Interviewer: The target is a nuclear transport factor 2 family protein from the Sinorhizobium/Ensifer group: MGTIDRAEIELPVQRQLEAYNARDIEAFMPWWADDCQYYAFPSTLLAGGAVEIRERHIERFKEPDLHGTVLTRIVVGNVVIDHETVARTFPEGKGEVDVVCIYEVENGKIAKAWFKISEQRHL

The starting nanobody, numbered sequentially, is: QVQLQESGGGLVQAGGSLRVSCAASGRTISRYAMAWFRQAPGKEREFLAAMNVSGRTRYGDSVRGRFTISRDYAKNSVDLQLDGLRPEDTAVYYCAARLDIDGGFYVGSTIYWGQGTQVTVSS

Predicted starting complex, target first:
Amino acid sequence: MGTIDRAEIELPVQRQLEAYNARDIEAFMPWWADDCQYYAFPSTLLAGGAVEIRERHIERFKEPDLHGTVLTRIVVGNVVIDHETVARTFPEGKGEVDVVCIYEVENGKIAKAWFKISEQRHL
Amino acid sequence: QVQLQESGGGLVQAGGSLRVSCAASGRTISRYAMAWFRQAPGKEREFLAAMNVSGRTRYGDSVRGRFTISRDYAKNSVDLQLDGLRPEDTAVYYCAARLDIDGGFYVGSTIYWGQGTQVTVSS
């Protein structure tokens, strides 16, 4: 029986964040399971499967100042929880949001994800 | 592609109320963040209100407390209730949609616009 290595669990989450910050869809997509379910917390499905995740992120990566910064990461078993601040462009101008990001990792890929936007700040 | 058509504009006296509506076709609005903007002659387009797929709303400062965004999935439509109207609310009102990626209405990605509906508030 193998042990779950924290580094192995974090890897897909960290790599997809790096690709996200580079707005590189081809570097982004390998870290998501083909059938990954992508939610707005607690249960609103935003994308079912990698095809829809790609479609949504092609659009998101058009934002000129998009950047996520992890403030706190918690790893419990195969679950990664990140508190991120994400730079975003609102219709009124530049701002940022606090997001709680929850990832279930299986077989070296993100199998499920949930996102909860908490604070929004206009700059 | 989603197509948007506004209706419900017209002439109203100051202090009055009006409801503008946005009918969507081609795609269900269940996947889109929806927003309302307005543009008066000689002015830049102004953000008024947005609603994401989970029902979370956000309002521009100039209209908070007076305007209310709502969504009807059965009719595939989004409405803006305009209360306490003033002459400075005179403008063309536009419906907008973007693919809802993370529960917000952000700029940079593709935005689909309606044709607009004229609202005129007389003193």

How does it sit?

Designer: All structures and binding outcomes here are computed, not measured. CDR3 dominates: its Y106 and V107 lie against target R88 to P91, I101 rests on target R56 and R60, and D102 pairs with target R88. Framework F37 and F47 cover target P91, while CDR2's R58 forms a salt bridge with target E92.

Interviewer: How does I101L+F105L, in CDR3, affect the bound state?

Designer: It is predicted to be greatly destabilised. Binder I101 leans on two target arginines and F105 grazes target F90 and P91, but the variant has no reliable pose to explain the loss. The starting design remains our template.

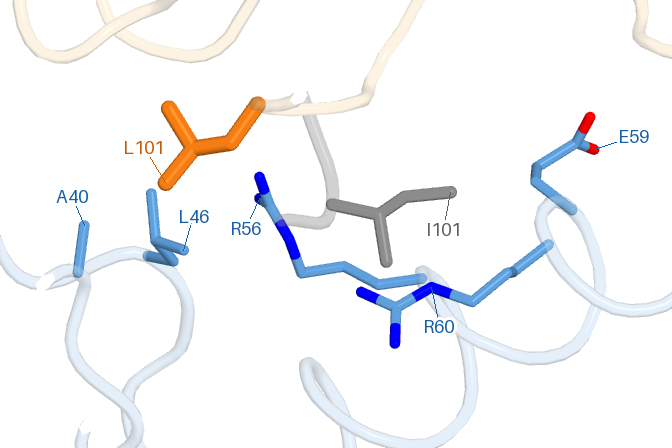
I101L near target R56 and R60, with old side chains gray, new ones orange and target residues blue. In every panel, a dashed line is a polar contact in that particular model; the text goes by what most predictions agree on, which may be fewer bonds.

Interviewer: Does G104N+V107L+S109D, all in CDR3, bind more tightly or more loosely?

Designer: More tightly, the prediction says, so it becomes the template. The pose shifts. Where glycine made no lasting contact, N104 meets target F90 and hydrogen-bonds to the backbone of target S118 and Q120. L107 keeps valine's packing and backbone bond to target T89. Position 109 trades contact with target E59 for salt bridges to target R60 and R88. That charge match plausibly helps, though no mutation is tested alone.

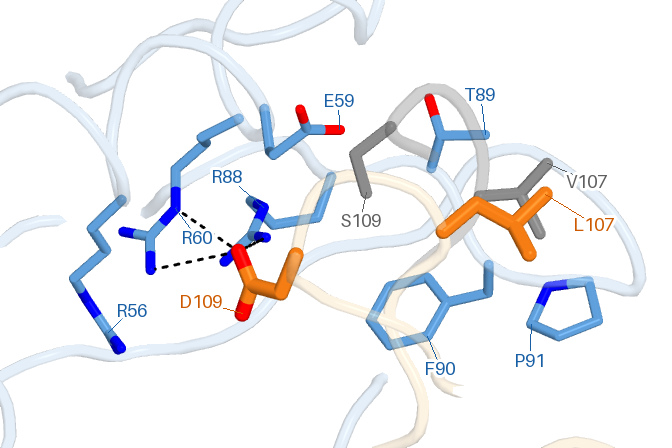
V107L and S109D with target R60, R88 and T89 to P91.

Interviewer: What happens to predicted affinity with R58K+F105L?

Designer: It falls sharply. In the template, CDR2's R58 engages target E92 and Q120, and F105 rests on target P91. Lysine keeps the charge with fewer hydrogen-bond donors, but without a trustworthy pose the cause is unclear.

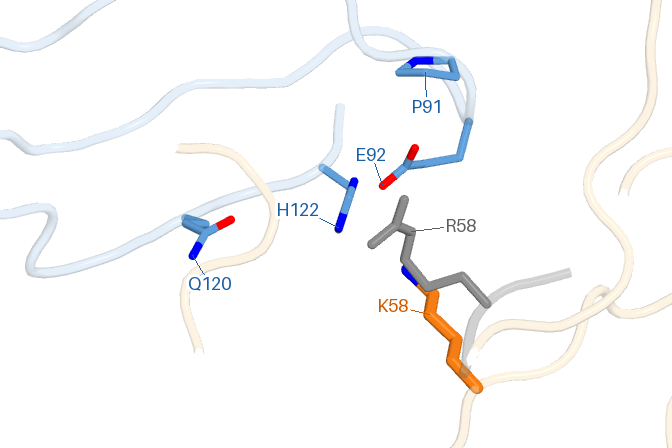
R58K near target E92 and Q120.

Interviewer: With A33I+R58K+F105L, is binding tightened or loosened?

Designer: Much loosened in the model, and the binder sits differently. CDR1's position 33, previously out of contact, brushes target P91 and E92. K58 bonds to target E92's backbone in place of the salt bridge, and L105 moves from target P91 to I117 and Q120. We keep the template.

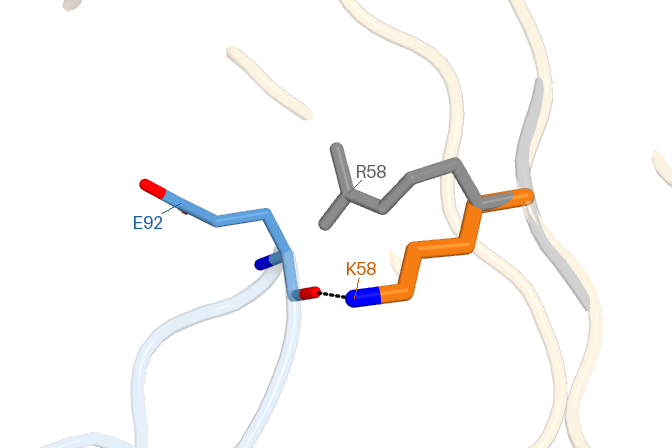
R58K beside target E92.

Interviewer: Is I101L+F105L+T110I neutral for binding?

Designer: No, it is predicted to be very detrimental. In the template's CDR3, I101 touches target L46, F105 meets target P91, and T110 skims target E59. Isoleucine removes a hydroxyl near that acid, but no dependable pose shows whether this matters.

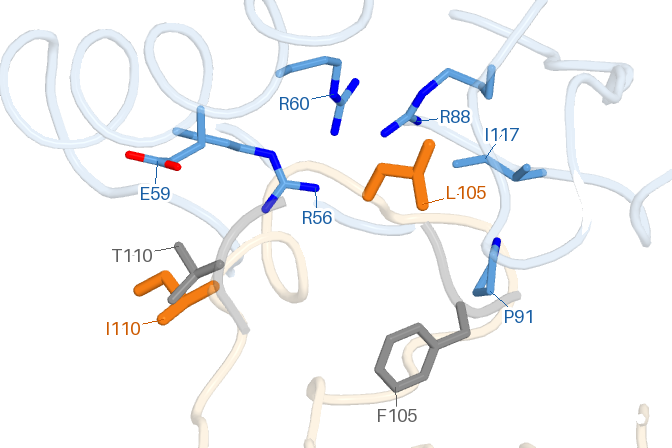
F105L and T110I with target E59 and P91.

Interviewer: What does R58K+R98Q+F105L do to the bound state?

Designer: It is predicted to be greatly stabilised, giving a new template. The contacts don't explain why: K58 only grazes target E92, L105 still rests on target P91, and N104 loses its bonds to the target backbone. CDR3's position 98 has no stable contact before or after. Yet R58K+F105L alone fares badly on the same template, so R98Q makes the difference in this combination. Perhaps removing a positive charge suits the arginine-rich site, or settles the loop.

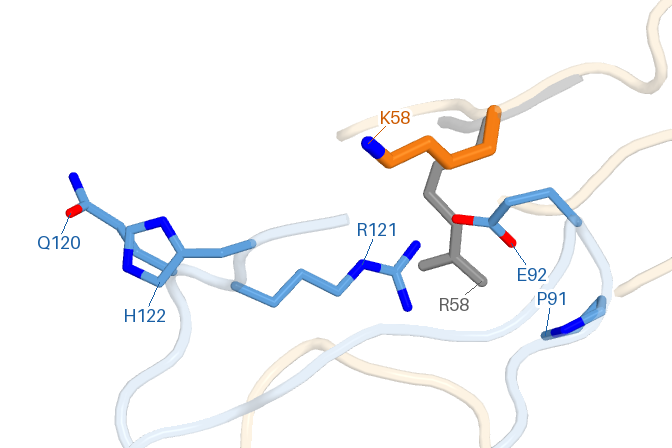
R58K near target E92, Q120 and R121.

Interviewer: Is L105G+D109Y a tighter or looser binder?

Designer: Far looser, as modelled, with a different pose. Glycine gives up leucine's contact with target P91. Tyrosine loses aspartate's salt bridges to target R60 and R88, lying against target K62 and bonding through its backbone to target E59. Either loss could matter, and the template stays.

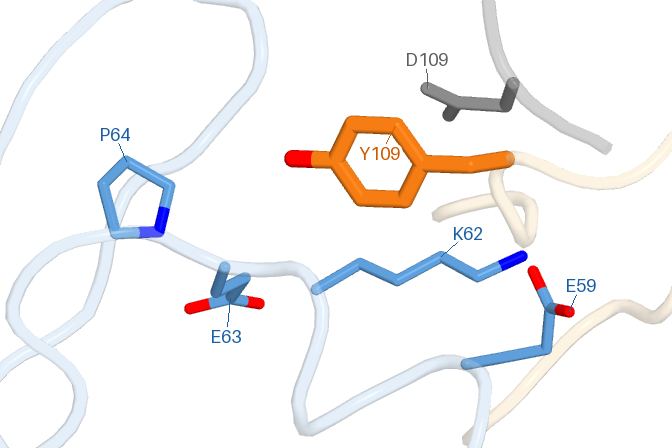
D109Y near target E59, K62 and E63.

Interviewer: How does predicted affinity respond to I101L+L105V+D109E?

Designer: It drops steeply. L101 only skims target A40, T44 and L46, while V105 leaves target P91 and brushes I117 and Q120. E109 keeps the negative charge but loses the salt bridges, hardly reaching target R60. Side-chain length may matter as well as charge, though three mutations share this result.

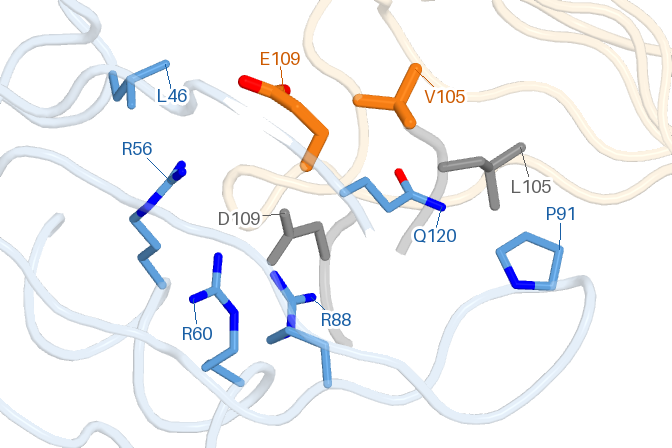
D109E and L105V with target R60, R88 and P91.

Interviewer: Does L105F+D109L tighten or loosen binding?

Designer: It loosens it considerably, by prediction. F105 meets target P91 just as leucine does. L109 lies against target E59, R60 and E63 but cannot form salt bridges. Binder G108 also loses its hydrogen bonds to target R60 and E63, and I101 leaves target L46. T110 gains bonds to target E59, evidently too little compensation. I suspect the missing aspartate.

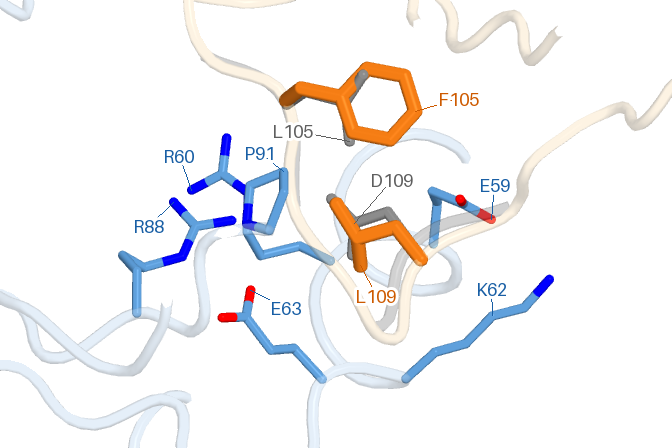
D109L and L105F with target R60, R88 and P91.

Interviewer: Is L105F+L107V+D109L a neutral change?

Designer: No, the computed effect is strongly harmful, and no credible pose emerges. It again removes D109's charge, and shortens the side chain lying along target T89 to P91. The other two mutations already fare badly together, so this says little about valine.

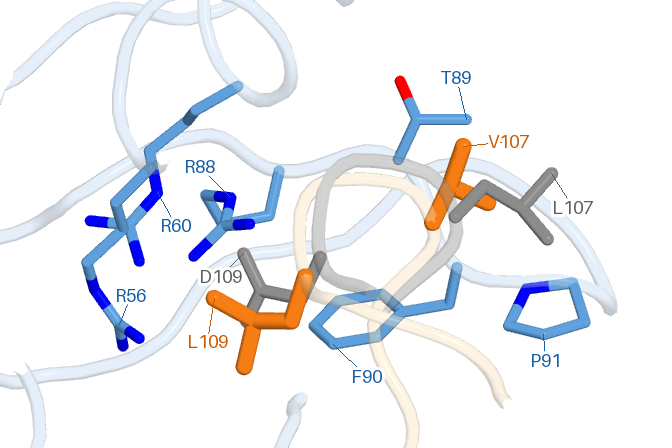
L107V and D109L with target R60, R88 and T89 to P91.

Interviewer: How does the bound state fare with K58R+D102E+N104S?

Designer: The prediction has it heavily destabilised. In the template, K58 grazes target E92, D102 sits against target I117, and N104 against target F90. Lengthening one CDR3 side chain and shortening another might spoil that fit, but the variant's placement is too uncertain to tell.

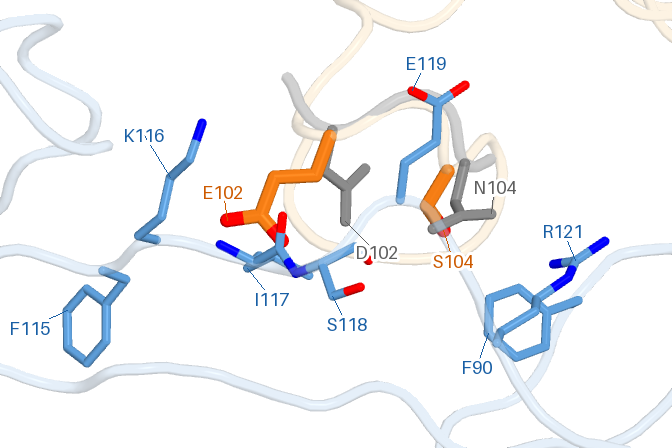
D102E and N104S near target F90 and I117.

Interviewer: Does D102K+L105T+Y106Q bind more tightly or more loosely?

Designer: Much more loosely, in the model, with no convincing pose. These CDR3 mutations reverse a charge beside target I117, put a polar group where leucine meets target P91, and remove the ring lying on target R88 and F90. Any could contribute.

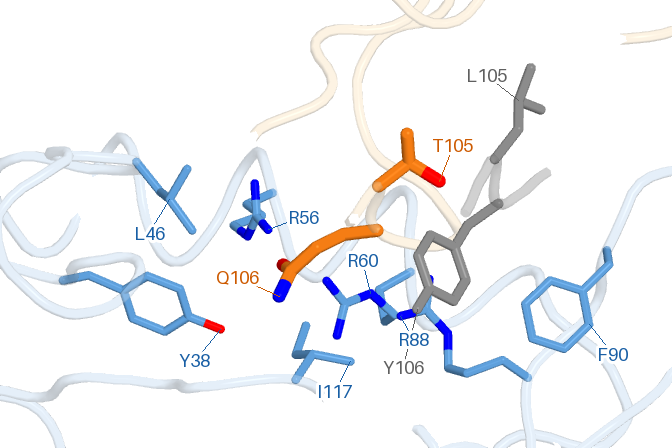
Y106Q and L105T with target R88, F90 and I117.

Interviewer: And predicted affinity with N52D+R56E+D102E?

Designer: It falls a long way. CDR2's N52 and R56 have no lasting target contact in the template, while D102 touches target I117. No reliable pose reveals the cause, but adding negative charge is evidently no general recipe.

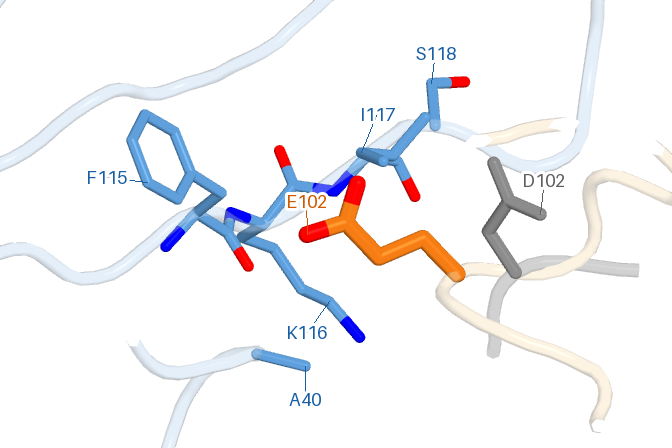
D102E near target F115 to S118.

Interviewer: With A33I+I101L, is binding tightened or loosened?

Designer: Tightened, according to the prediction, and both mutations enter the template. CDR1's position 33 stays out of steady contact. L101 keeps isoleucine's contact with target L46 and adds A40, so its different branching may suit this nonpolar patch. Binder Y106 gains target I117, while F47 loses target E92. Both mutations appear in earlier losing combinations, and neither can take sole credit here.

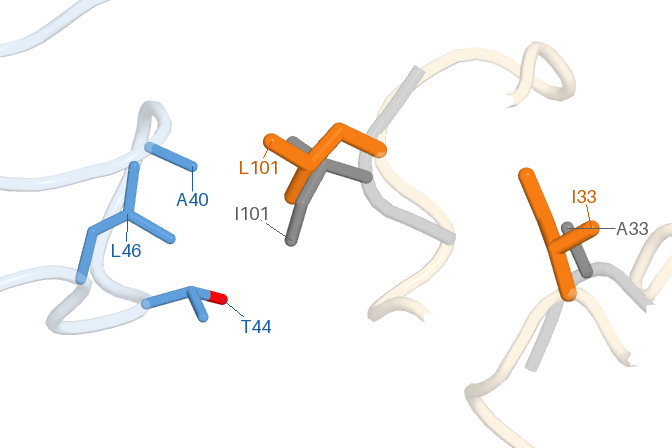
I101L and A33I with target A40, T44 and L46.

Interviewer: Is Q98D+N104G+G108T neutral?

Designer: No, it is predicted to be highly detrimental, leaving no dependable pose. In the template's CDR3, Q98 has no steady contact, N104 meets target F90, and G108's backbone bonds to target R60 and E63. Threonine may crowd that close approach or restrict the backbone, but this is inference. The template stands.

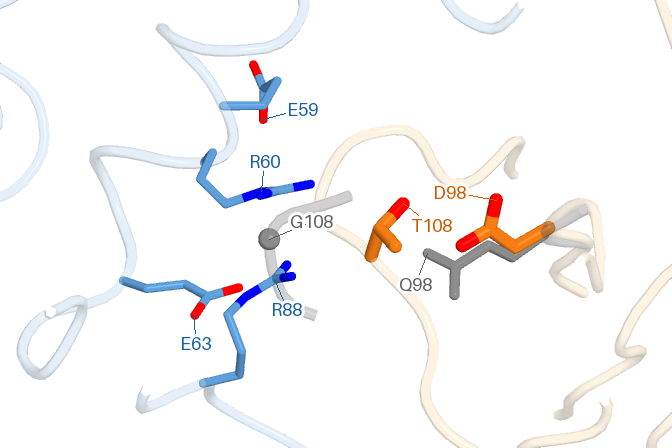
G108T and Q98D with target R60, E63 and R88.

Interviewer: Which design is best overall?

Designer: The template carrying A33I+R58K+R98Q+I101L+G104N+F105L+V107L+S109D, predicted to bind far better than the start, with a confidently modelled interface: QVQLQESGGGLVQAGGSLRVSCAASGRTISRYIMAWFRQAPGKEREFLAAMNVSGRTKYGDSVRGRFTISRDYAKNSVDLQLDGLRPEDTAVYYCAAQLDLDGNLYLGDTIYWGQGTQVTVSS

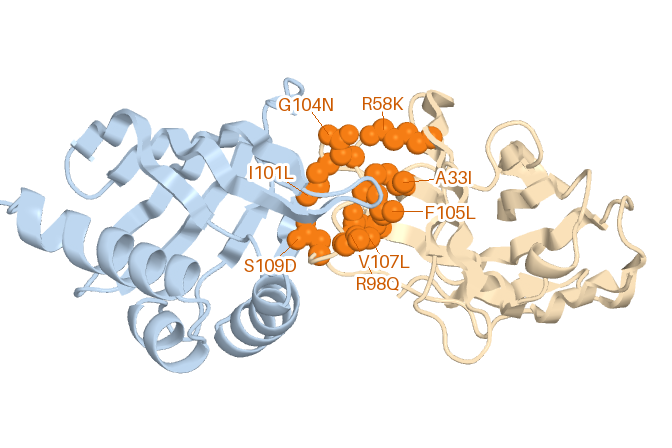
The final complex, with the target pale blue, the binder pale orange and side chains differing from the start as orange spheres.

Interviewer: What does this target want from a binder?

Designer: The predictions favor a CDR3 that combines nonpolar packing with a well-placed acid. Binder D109 pairs with target R56, R60 and R88 despite nearby E63, and G108 lets the backbone bond to target R60 and E63. Aromatic Y106 covers target R88, F90, V97 and I117. L107 bonds through its backbone to target T89 and, with L105 and framework F47, surrounds target P91. L101 meets target A40 and L46, while short, polar D102 and N104 rest on target I117 and F90. K58 supplies a positive partner for target E92, and neutral glutamine is favored over arginine at binder position 98.

The predictions discourage replacing D109, even with glutamate, and more tentatively enlarging G108, altering D102, shrinking L105 or removing Y106's ring. All that evidence comes from combined mutations, and a substitution that loses in one combination can belong to a winner in another.